# Mutating a nanobody against a bacterial GIY-YIG protein

The target is a bacterial GIY-YIG domain-containing protein, possibly represented here by just one domain.

Target sequence: MVESNWKLYMIRCGNGHLYTGVTTDIERRLKEHQAGGIKAAKFLRGKGPLALAYCENVGNRSEALKREIRVKKLSRQQKLLMIAEANA

Starting nanobody (VHH): QVKLEESGGGLVQAGGSLRLSCAASGSTSSINIAGWFRQAPGKEREFVADIFVRGGRTYYADSVKGRFTIYRDNYKNTVYLQMNSLKPEDTAVYYCNAISFRLAKEYWGQGTQVTVSS

Predicted complex (target, then binder):
Amino acid sequence: MVESNWKLYMIRCGNGHLYTGVTTDIERRLKEHQAGGIKAAKFLRGKGPLALAYCENVGNRSEALKREIRVKKLSRQQKLLMIAEANA
Amino acid sequence: QVKLEESGGGLVQAGGSLRLSCAASGSTSSINIAGWFRQAPGKEREFVADIFVRGGRTYYADSVKGRFTIYRDNYKNTVYLQMNSLKPEDTAVYYCNAISFRLAKEYWGQGTQVTVSS
């Protein structure tokens, strides 16, 4: 695994819910979630279509996990602001 | 579909400066983030800096904060990395990187060598 290539991302579900995660490989991870198998997050199963709404590079795994905790505690409105600024 | 070409690498003495360029071509309107990673000999590739294309917000690895500046020329679809106060530990191959949210794709350039002599 590449030590410093961790990303924080958010997925928009078909019902509009937002899912926050971390990964070293966004293309692979989104495909795993979209496939809906054992590698997909339980939260996302059956909630397609899934789209990558947000991504940011974080660095090492420790920092990515800390960032994930902080972002998961944000309100939906705060997460939507992050998405809007990244897609402006 | 997106091609990234780096330039501006070279040999420089410690304390010196270099500016790297990354020119993007192809379906560049889909790119949300562009940035730089580096890989020193025998080490894993590490994040250096990136910029959100439309919003302009930047992020830096702690090891380069205050010394490196990332910026973009919207006219030329080019991202720059201004590297000041260079140190021997900055010696690495520097790779341009881009991410498209819509396509969920990550793109890489071929790399440019930066060597900082003491």
């Amino acid at each position: 695994m590449v030590e410093s290539n961790w990303k924080l991302y958010m997925i928009r579900c078909g019902n509009g819910h937002l899912y926050t995660g971390v990964t070293t490989d966004i293309e692979r991870r989104l495909k795993e979630h979209q496939a809906g198998g054992i590698k997909a997050a339980k939260f996302l199963r059956g909630k397609g279509p899934l789209a990558l709404a947000y991504c940011e590079n974080v660095g090492n795994r420790s920092e990515a996990l800390k960032r994930e905790i902080r972002v998961k505690k944000l309100s939906r409105q705060q997460k939507l602001l992050m998405i809007a600024e990244a897609n402006a | 579909q997106v091609k990234l070409e780096e330039s501006g690498g070279g040999l420089v003495q410690a304390g010196g400066s270099l500016r790297l360029s990354c020119a993007a071509s192809g379906s560049t309107s889909s790119i949300n983030i562009a940035g730089w990673f580096r890989q020193a000999p025998g080490k894993e590739r590490e994040f250096v800096a990136d910029i959100f294309v439309r919003g302009g917000r930047t992020y830096y690895a702690d090891s380069v904060k205050g010394r490196f500046t990332i910026y973009r020329d919207n006219y030329k679809n080019t991202v720059y990395l201004q590297m000041n106060s260079l140190k021997p530990e900055d010696t690495a191959v520097y790779y341009c990187n881009a991410i498209s949210f819509r396509l969920a794709k990550e793109y890489w350039g071929q790399g440019t060598q930066v060597t900082v002599s003491s």

The site on the target includes strand residues Lys7 and Leu52 through Asn57, helical residues such as Glu27 and Glu85 through Asn87, and loops at both ends of the chain. Numbering is sequential along each chain, not by an antibody scheme. All structures and binding effects here are inferred by computation, not measured.

Each design is made from, and compared with, the best one so far, called the template. The starting nanobody is the first template.

## Phe52Leu/Glu106Trp

What does Phe52Leu/Glu106Trp do to binding?

Prediction: The pair is predicted to impair binding severely. In the template, CDR2 Phe52 rests against target Tyr54 and Ala86, and CDR3 Glu106 forms a salt bridge with target Lys7. Leucine offers less surface and tryptophan has no charge, so either could be responsible. The mutant cannot be placed reliably on the target.

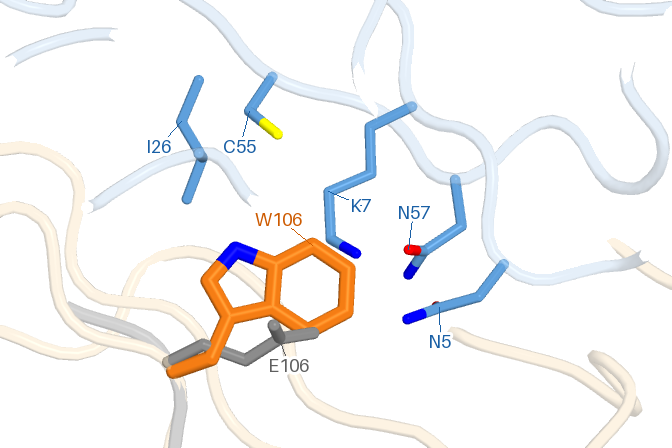
Glu106Trp is overlaid on the template's pose, with the old side chain gray, the new one orange, and target Asn5, Lys7, Ile26, Cys55 and Asn57 blue. Here and below, any dashes link polar atoms that lie close in one sampled model; a bond that most other predictions lack is treated as absent in the text.

## Tyr59Met/Lys105Asn

How does Tyr59Met/Lys105Asn compare with the template?

Prediction: It is predicted to impair binding greatly. CDR2 Tyr59 only grazes target Tyr54, whereas CDR3 Lys105 lies along target Glu27 and pairs with its charge. Short, neutral asparagine cannot form that salt bridge, a plausible cause, although the new binding geometry is uncertain.

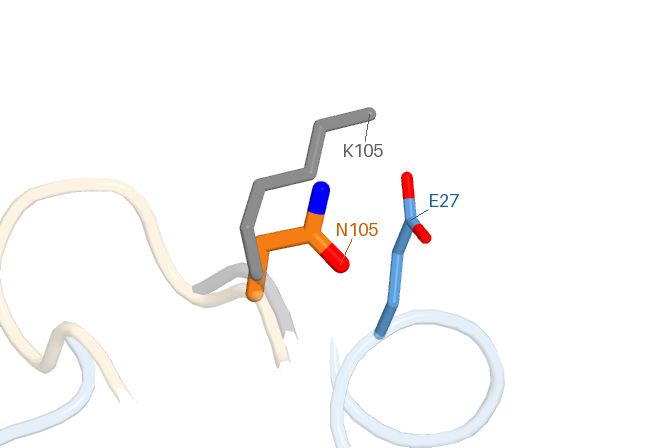
Lys105Asn is shown with target Glu27.

## Phe52Glu/Phe101Tyr

What follows when Phe52Glu/Phe101Tyr replaces two phenylalanines?

Prediction: Binding is predicted to be strongly impaired. CDR3 Phe101 normally nestles between the target strand from Leu52 to Cys55 and target Ala86 and Asn87. Tyrosine adds a hydroxyl that may be hard to bury, while Glu52 puts a charge where a ring met target Tyr54 and Ala86. No dependable arrangement emerges to distinguish these explanations.

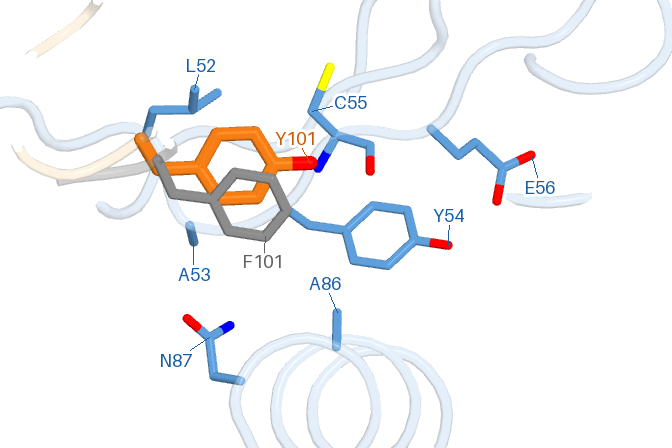
Phe101Tyr is overlaid on the template's pose beside target Leu52 through Glu56, Ala86 and Asn87.

## Val53Thr/Gly55Ser

What is the effect of Val53Thr/Gly55Ser in CDR2?

Prediction: These mutations are predicted to improve binding, and the design becomes the template. Neither valine nor threonine at binder position 53 makes a lasting target contact, and Ser55, like the glycine before it, only brushes target Glu85. The contacts do not explain the gain.

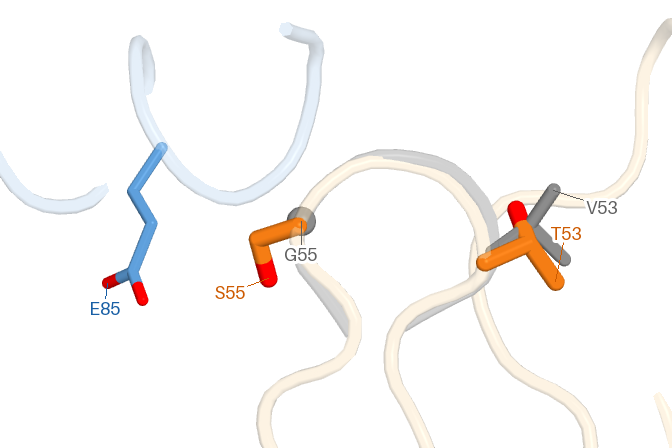
Val53Thr/Gly55Ser is shown with target Glu85.

## Ser100Phe/Lys105Tyr

How does CDR3 respond to the added rings of Ser100Phe/Lys105Tyr?

Prediction: Together they are predicted to impair binding sharply. Tyrosine cannot reproduce the salt bridge from Lys105 to target Glu27, and phenylalanine may crowd the spot where Ser100 just reaches target Leu52. Where the mutant would sit is unclear.

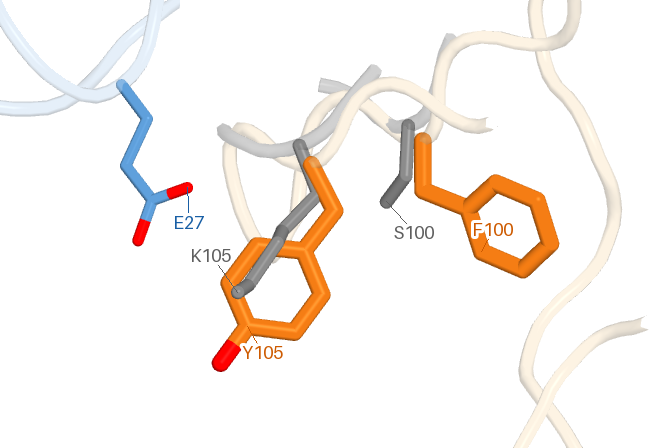
Ser100Phe/Lys105Tyr is shown with target Glu27.

## Asp50Glu/Arg57Lys/Phe101Trp

Asp50Glu/Arg57Lys/Phe101Trp keeps each residue's chemical class. What happens?

Prediction: The combination is predicted to impair binding greatly. In CDR2, Glu50 retains the hydrogen bond to target Asn57, and Lys57 keeps the salt bridge to target Glu85 but loses arginine's packing there. Trp101 gives up target Asn87 while gaining Ala53 and a hydrogen bond to the Cys55 backbone.

Elsewhere, binder Arg54 shifts from target Ala88 to Asn87, and binder Ser55 and Ala104 meet target Ala88 and Leu30, respectively. These contacts do not readily explain so large a loss, and they show that new contacts need not mean a better design.

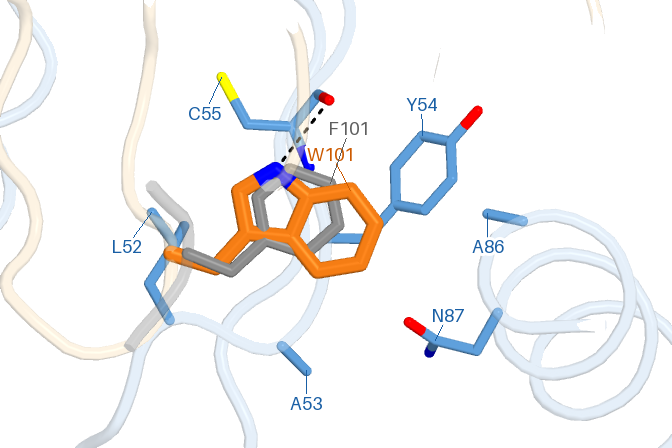
Phe101Trp is shown with target Leu52 through Cys55, Ala86 and Asn87.

## Ile33Phe/Asp50Leu

What should be expected from Ile33Phe/Asp50Leu?

Prediction: A large impairment of binding is predicted, with no trustworthy placement on the target. Leucine cannot make the hydrogen bond between Asp50 and target Asn57. CDR1 Ile33 skims target Cys55 through Asn57, where a bulkier ring may fit poorly.

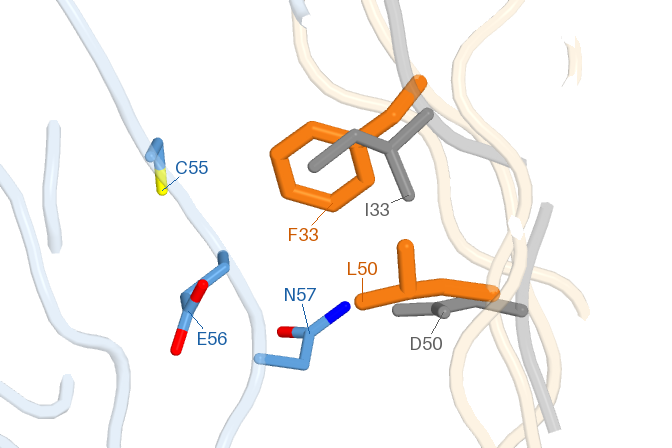
Ile33Phe/Asp50Leu is shown with target Cys55, Glu56 and Asn57.

## Ile99Gly/Phe101His/Glu106Val

How does Ile99Gly/Phe101His/Glu106Val, all within CDR3, fare?

Prediction: This design is predicted to impair binding severely. Glycine removes the side chain lying against target Lys7 and Cys55, valine removes the charge paired with that lysine, and histidine makes the ring at 101 smaller and more polar. Any of these could contribute, and the resulting interface is unresolved.

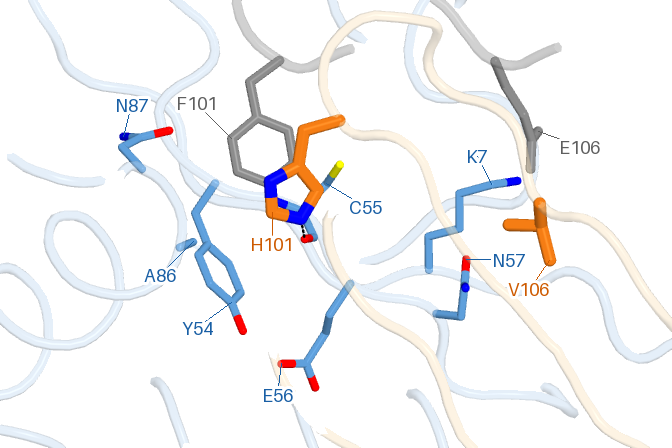
Phe101His/Glu106Val is shown with target Lys7, Tyr54 through Asn57, Ala86 and Asn87.

## Asn32Ile/Phe52Met

Which way does Asn32Ile/Phe52Met move binding?

Prediction: It is predicted to impair binding heavily, leaving the nanobody's position in doubt. In this template, CDR1 Asn32 hydrogen-bonds to the backbone of target Ala86, which an isoleucine side chain cannot do. Flexible methionine may also cover target Tyr54 and Ala86 less well than Phe52, without offering a strong polar bond in return.

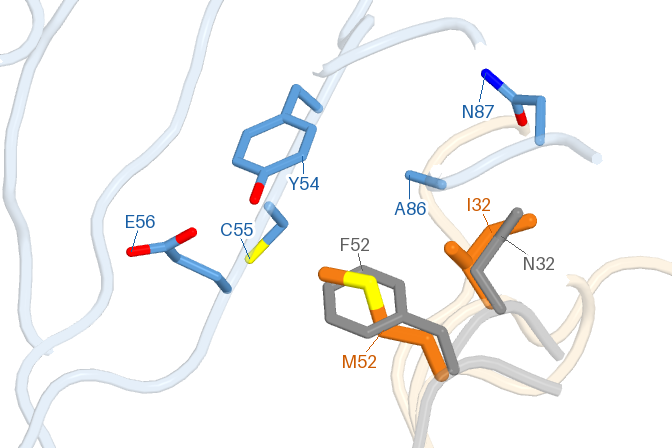
Asn32Ile/Phe52Met is shown with target Tyr54 through Glu56, Ala86 and Asn87.

## Ile33Gly/Arg57Pro

What results from Ile33Gly/Arg57Pro?

Prediction: Binding is predicted to be greatly impaired. Proline cannot supply the salt bridge from Arg57 to target Glu85, and glycine removes the side chain that lightly meets target Cys55 through Asn57. Both also change backbone flexibility and might reshape the loops, though no reliable complex is available to show this.

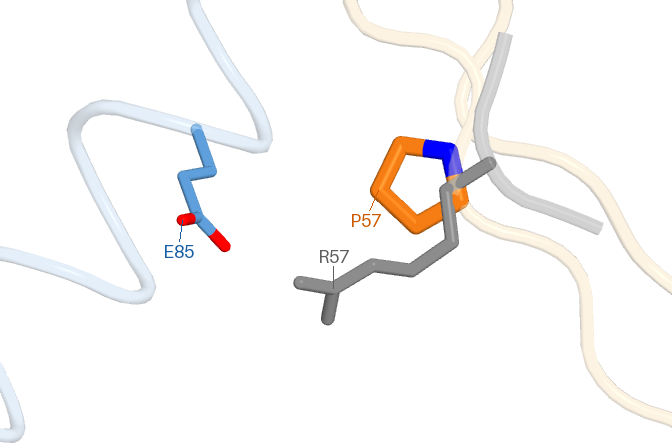
Arg57Pro is shown with target Glu85.

## Thr28Ile/Phe52Arg

How does Thr28Ile/Phe52Arg fare against the template?

Prediction: The pair is predicted to improve binding and is carried into the new template. Arg52 trades phenylalanine's packing against target Tyr54 and Ala86 for a hydrogen bond to the target Cys55 backbone. Meanwhile, framework Arg45 loses its backbone hydrogen bond to target Ser4.

Arginine is a long hydrogen-bond donor, suited to reaching a strand's backbone carbonyl in a way that leucine, glutamate and methionine are not. CDR1 position 28 has no persistent target contact before or after, so Arg52 is the likelier contributor, but its effect is not isolated.

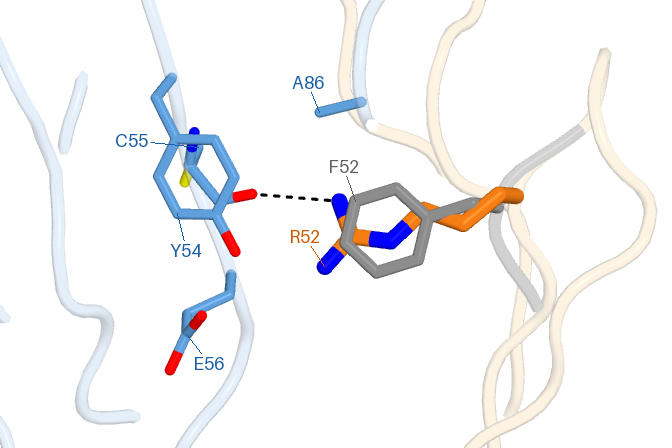
Phe52Arg is shown with target Tyr54, Cys55, Glu56 and Ala86.

## Asn32His/Phe101Gln

What does Asn32His/Phe101Gln do?

Prediction: These mutations are predicted to impair binding strongly. The hydrogen bond from Asn32 to target Asn87 dwindles to a faint touch with histidine. Gln101 still lies against target Leu52 and Tyr54 and hydrogen-bonds to target Asn87 and the Cys55 backbone, but the ring's packing against Cys55, Ala86 and Asn87 is gone. Binder Ala104 also loses its contact with target Leu52. The new polar bonds may not repay the lost nonpolar burial.

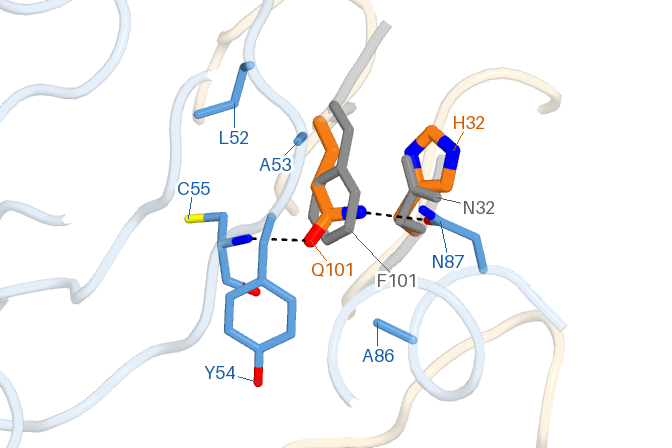
Asn32His/Phe101Gln is shown with target Leu52 through Cys55, Ala86 and Asn87.

## Ile99Asp/Ser100Tyr

What comes of changing two CDR3 neighbors with Ile99Asp/Ser100Tyr?

Prediction: Severely impaired binding is predicted, and the mutant's contacts cannot be assigned. Aspartate might seem a partner for target Lys7, but it lacks the nonpolar surface that Ile99 presents to that residue and target Cys55. Tyrosine may also be too large where Ser100 grazes target Leu52.

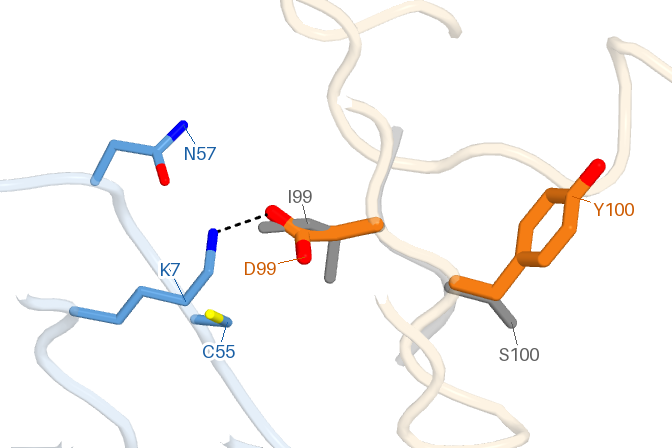
Ile99Asp/Ser100Tyr is shown with target Lys7, Cys55 and Asn57.

## Phe101Leu/Glu106Tyr

How does binding respond to Phe101Leu/Glu106Tyr?

Prediction: The change is predicted to impair it greatly. Leucine remains hydrophobic but may not span the target's strand and helix as Phe101 does. Tyrosine forfeits the salt bridge from Glu106 to target Lys7. No convincing bound geometry results.

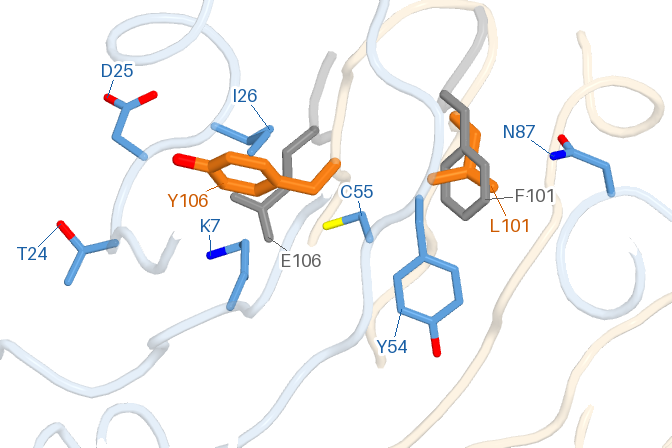
Phe101Leu/Glu106Tyr is shown with target residues including Lys7, Tyr54, Cys55 and Asn87.

## Arg54Ile/Phe101Lys

What happens when Arg54Ile/Phe101Lys moves a positive charge from CDR2 to CDR3?

Prediction: The exchange is predicted to impair binding sharply. Arg54 leans on target Ala88 and hydrogen-bonds to its backbone, a bond that isoleucine's side chain cannot make. Lysine would bring a charge into the largely nonpolar patch that Phe101 occupies, probably at a cost, although the mutant's placement is uncertain.

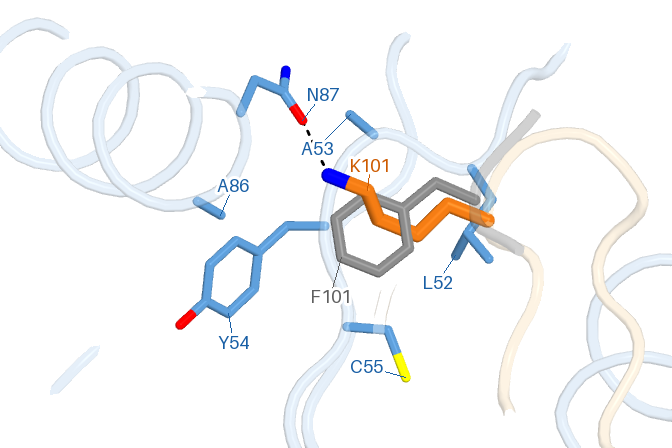
Phe101Lys is shown with target Leu52 through Cys55, Ala86 and Asn87.

## Asp50Lys/Phe101Ala

What is the outcome of Asp50Lys/Phe101Ala?

Prediction: Binding is predicted to be heavily impaired, and the complex is poorly defined. Alanine removes the ring that bridges the target's strand and helix. Lysine is longer than Asp50 and opposite in charge, so it may disrupt the hydrogen bond to target Asn57.

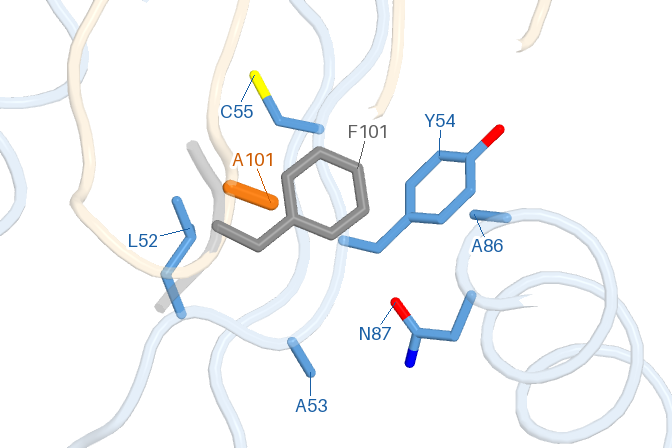
Phe101Ala is shown with target Leu52 through Cys55, Ala86 and Asn87.

## Ile33Thr/Arg54Gly/Arg102Ala

What follows when Ile33Thr/Arg54Gly/Arg102Ala shrinks a residue in each CDR?

Prediction: The combination is predicted to improve binding and becomes the template. Thr33, like isoleucine, only skims the target strand. Gly54 gives up arginine's hydrogen bond and close contact with target Ala88, and binder position 102 makes no consistent target contact either way.

The gains appear elsewhere: binder Arg52 adds a salt bridge to target Glu85 and settles against Ala86, while binder Phe101 reaches target Ala53. Smaller side chains may let the loops seat better, but no single mutation can be credited.

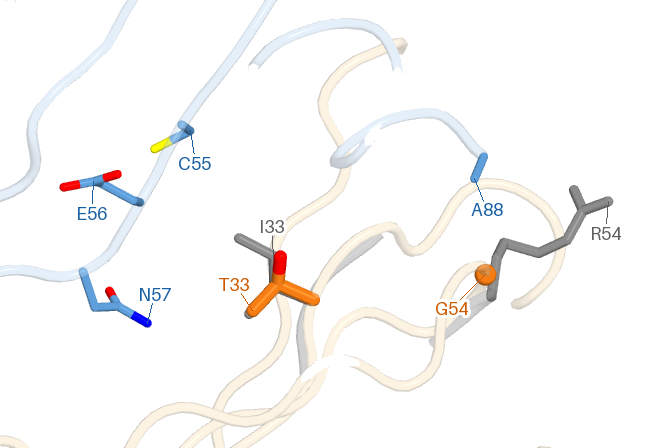
Ile33Thr/Arg54Gly is shown with target Cys55 through Asn57 and Ala88.

## Phe101Asp/Glu106Gln

How does Phe101Asp/Glu106Gln compare with the template?

Prediction: It is predicted to impair binding severely, with no dependable fit to the target. Aspartate puts a small charged group in place of the ring among target Leu52, Tyr54 and Ala86, where shedding water would probably be costly. Glutamine keeps the shape of Glu106 but lacks the charge that pairs with target Lys7.

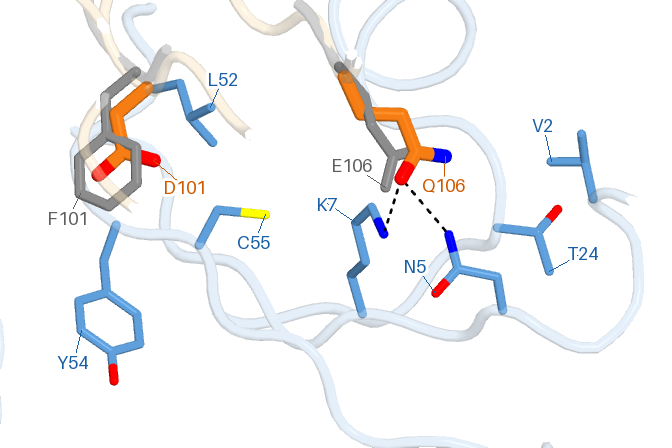
Phe101Asp/Glu106Gln is shown with target residues including Lys7, Leu52, Tyr54 and Cys55.

## The resulting nanobody

The best design overall carries Thr28Ile/Ile33Thr/Phe52Arg/Val53Thr/Arg54Gly/Gly55Ser/Arg102Ala. Together, these mutations are predicted to improve binding greatly over the start, and the interface is modelled with confidence.

Final sequence: QVKLEESGGGLVQAGGSLRLSCAASGSISSINTAGWFRQAPGKEREFVADIRTGSGRTYYADSVKGRFTIYRDNYKNTVYLQMNSLKPEDTAVYYCNAISFALAKEYWGQGTQVTVSS

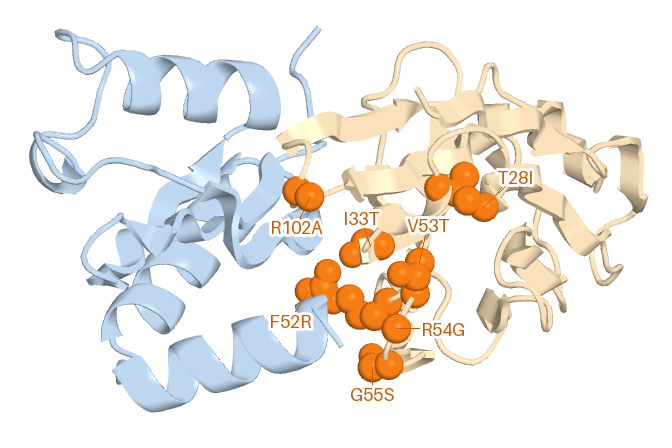
The whole final complex shows the target in pale blue and the binder in pale orange, with side chains that differ from the start as orange spheres.

## What this target wants from a binder

The predictions favor a nonpolar center supplied by CDR3. Phe101 bridges target Leu52 through Cys55 and the helix end at Ala86 and Asn87, while Ile99 covers target Lys7 and Cys55. Matching charges flank them: binder Lys105 pairs with target Glu27, and binder Glu106 with target Lys7. Framework Phe37 and Phe47 add aromatic packing against target Asn57.

Around this center, the predictions favor well-placed polar groups. Binder Asn32 hydrogen-bonds to target Asn87 and the Ala86 backbone, Asp50 to target Asn57, and Ser55 to target Glu85. A long, positive donor suits binder position 52, where arginine ultimately bonds to target Tyr54, Glu85 and the Cys55 backbone. Smaller residues are accommodated at binder positions 33, 54 and 102.

The predictions argue against replacing binder Phe101, even with another aromatic, neutralizing Lys105 or Glu106, altering Asn32, Asp50, Arg57 or Ile99, or putting a large ring at 100. Because every design changes several residues at once, these preferences are inferred from combinations, with the most consistent pattern pointing to keeping Phe101.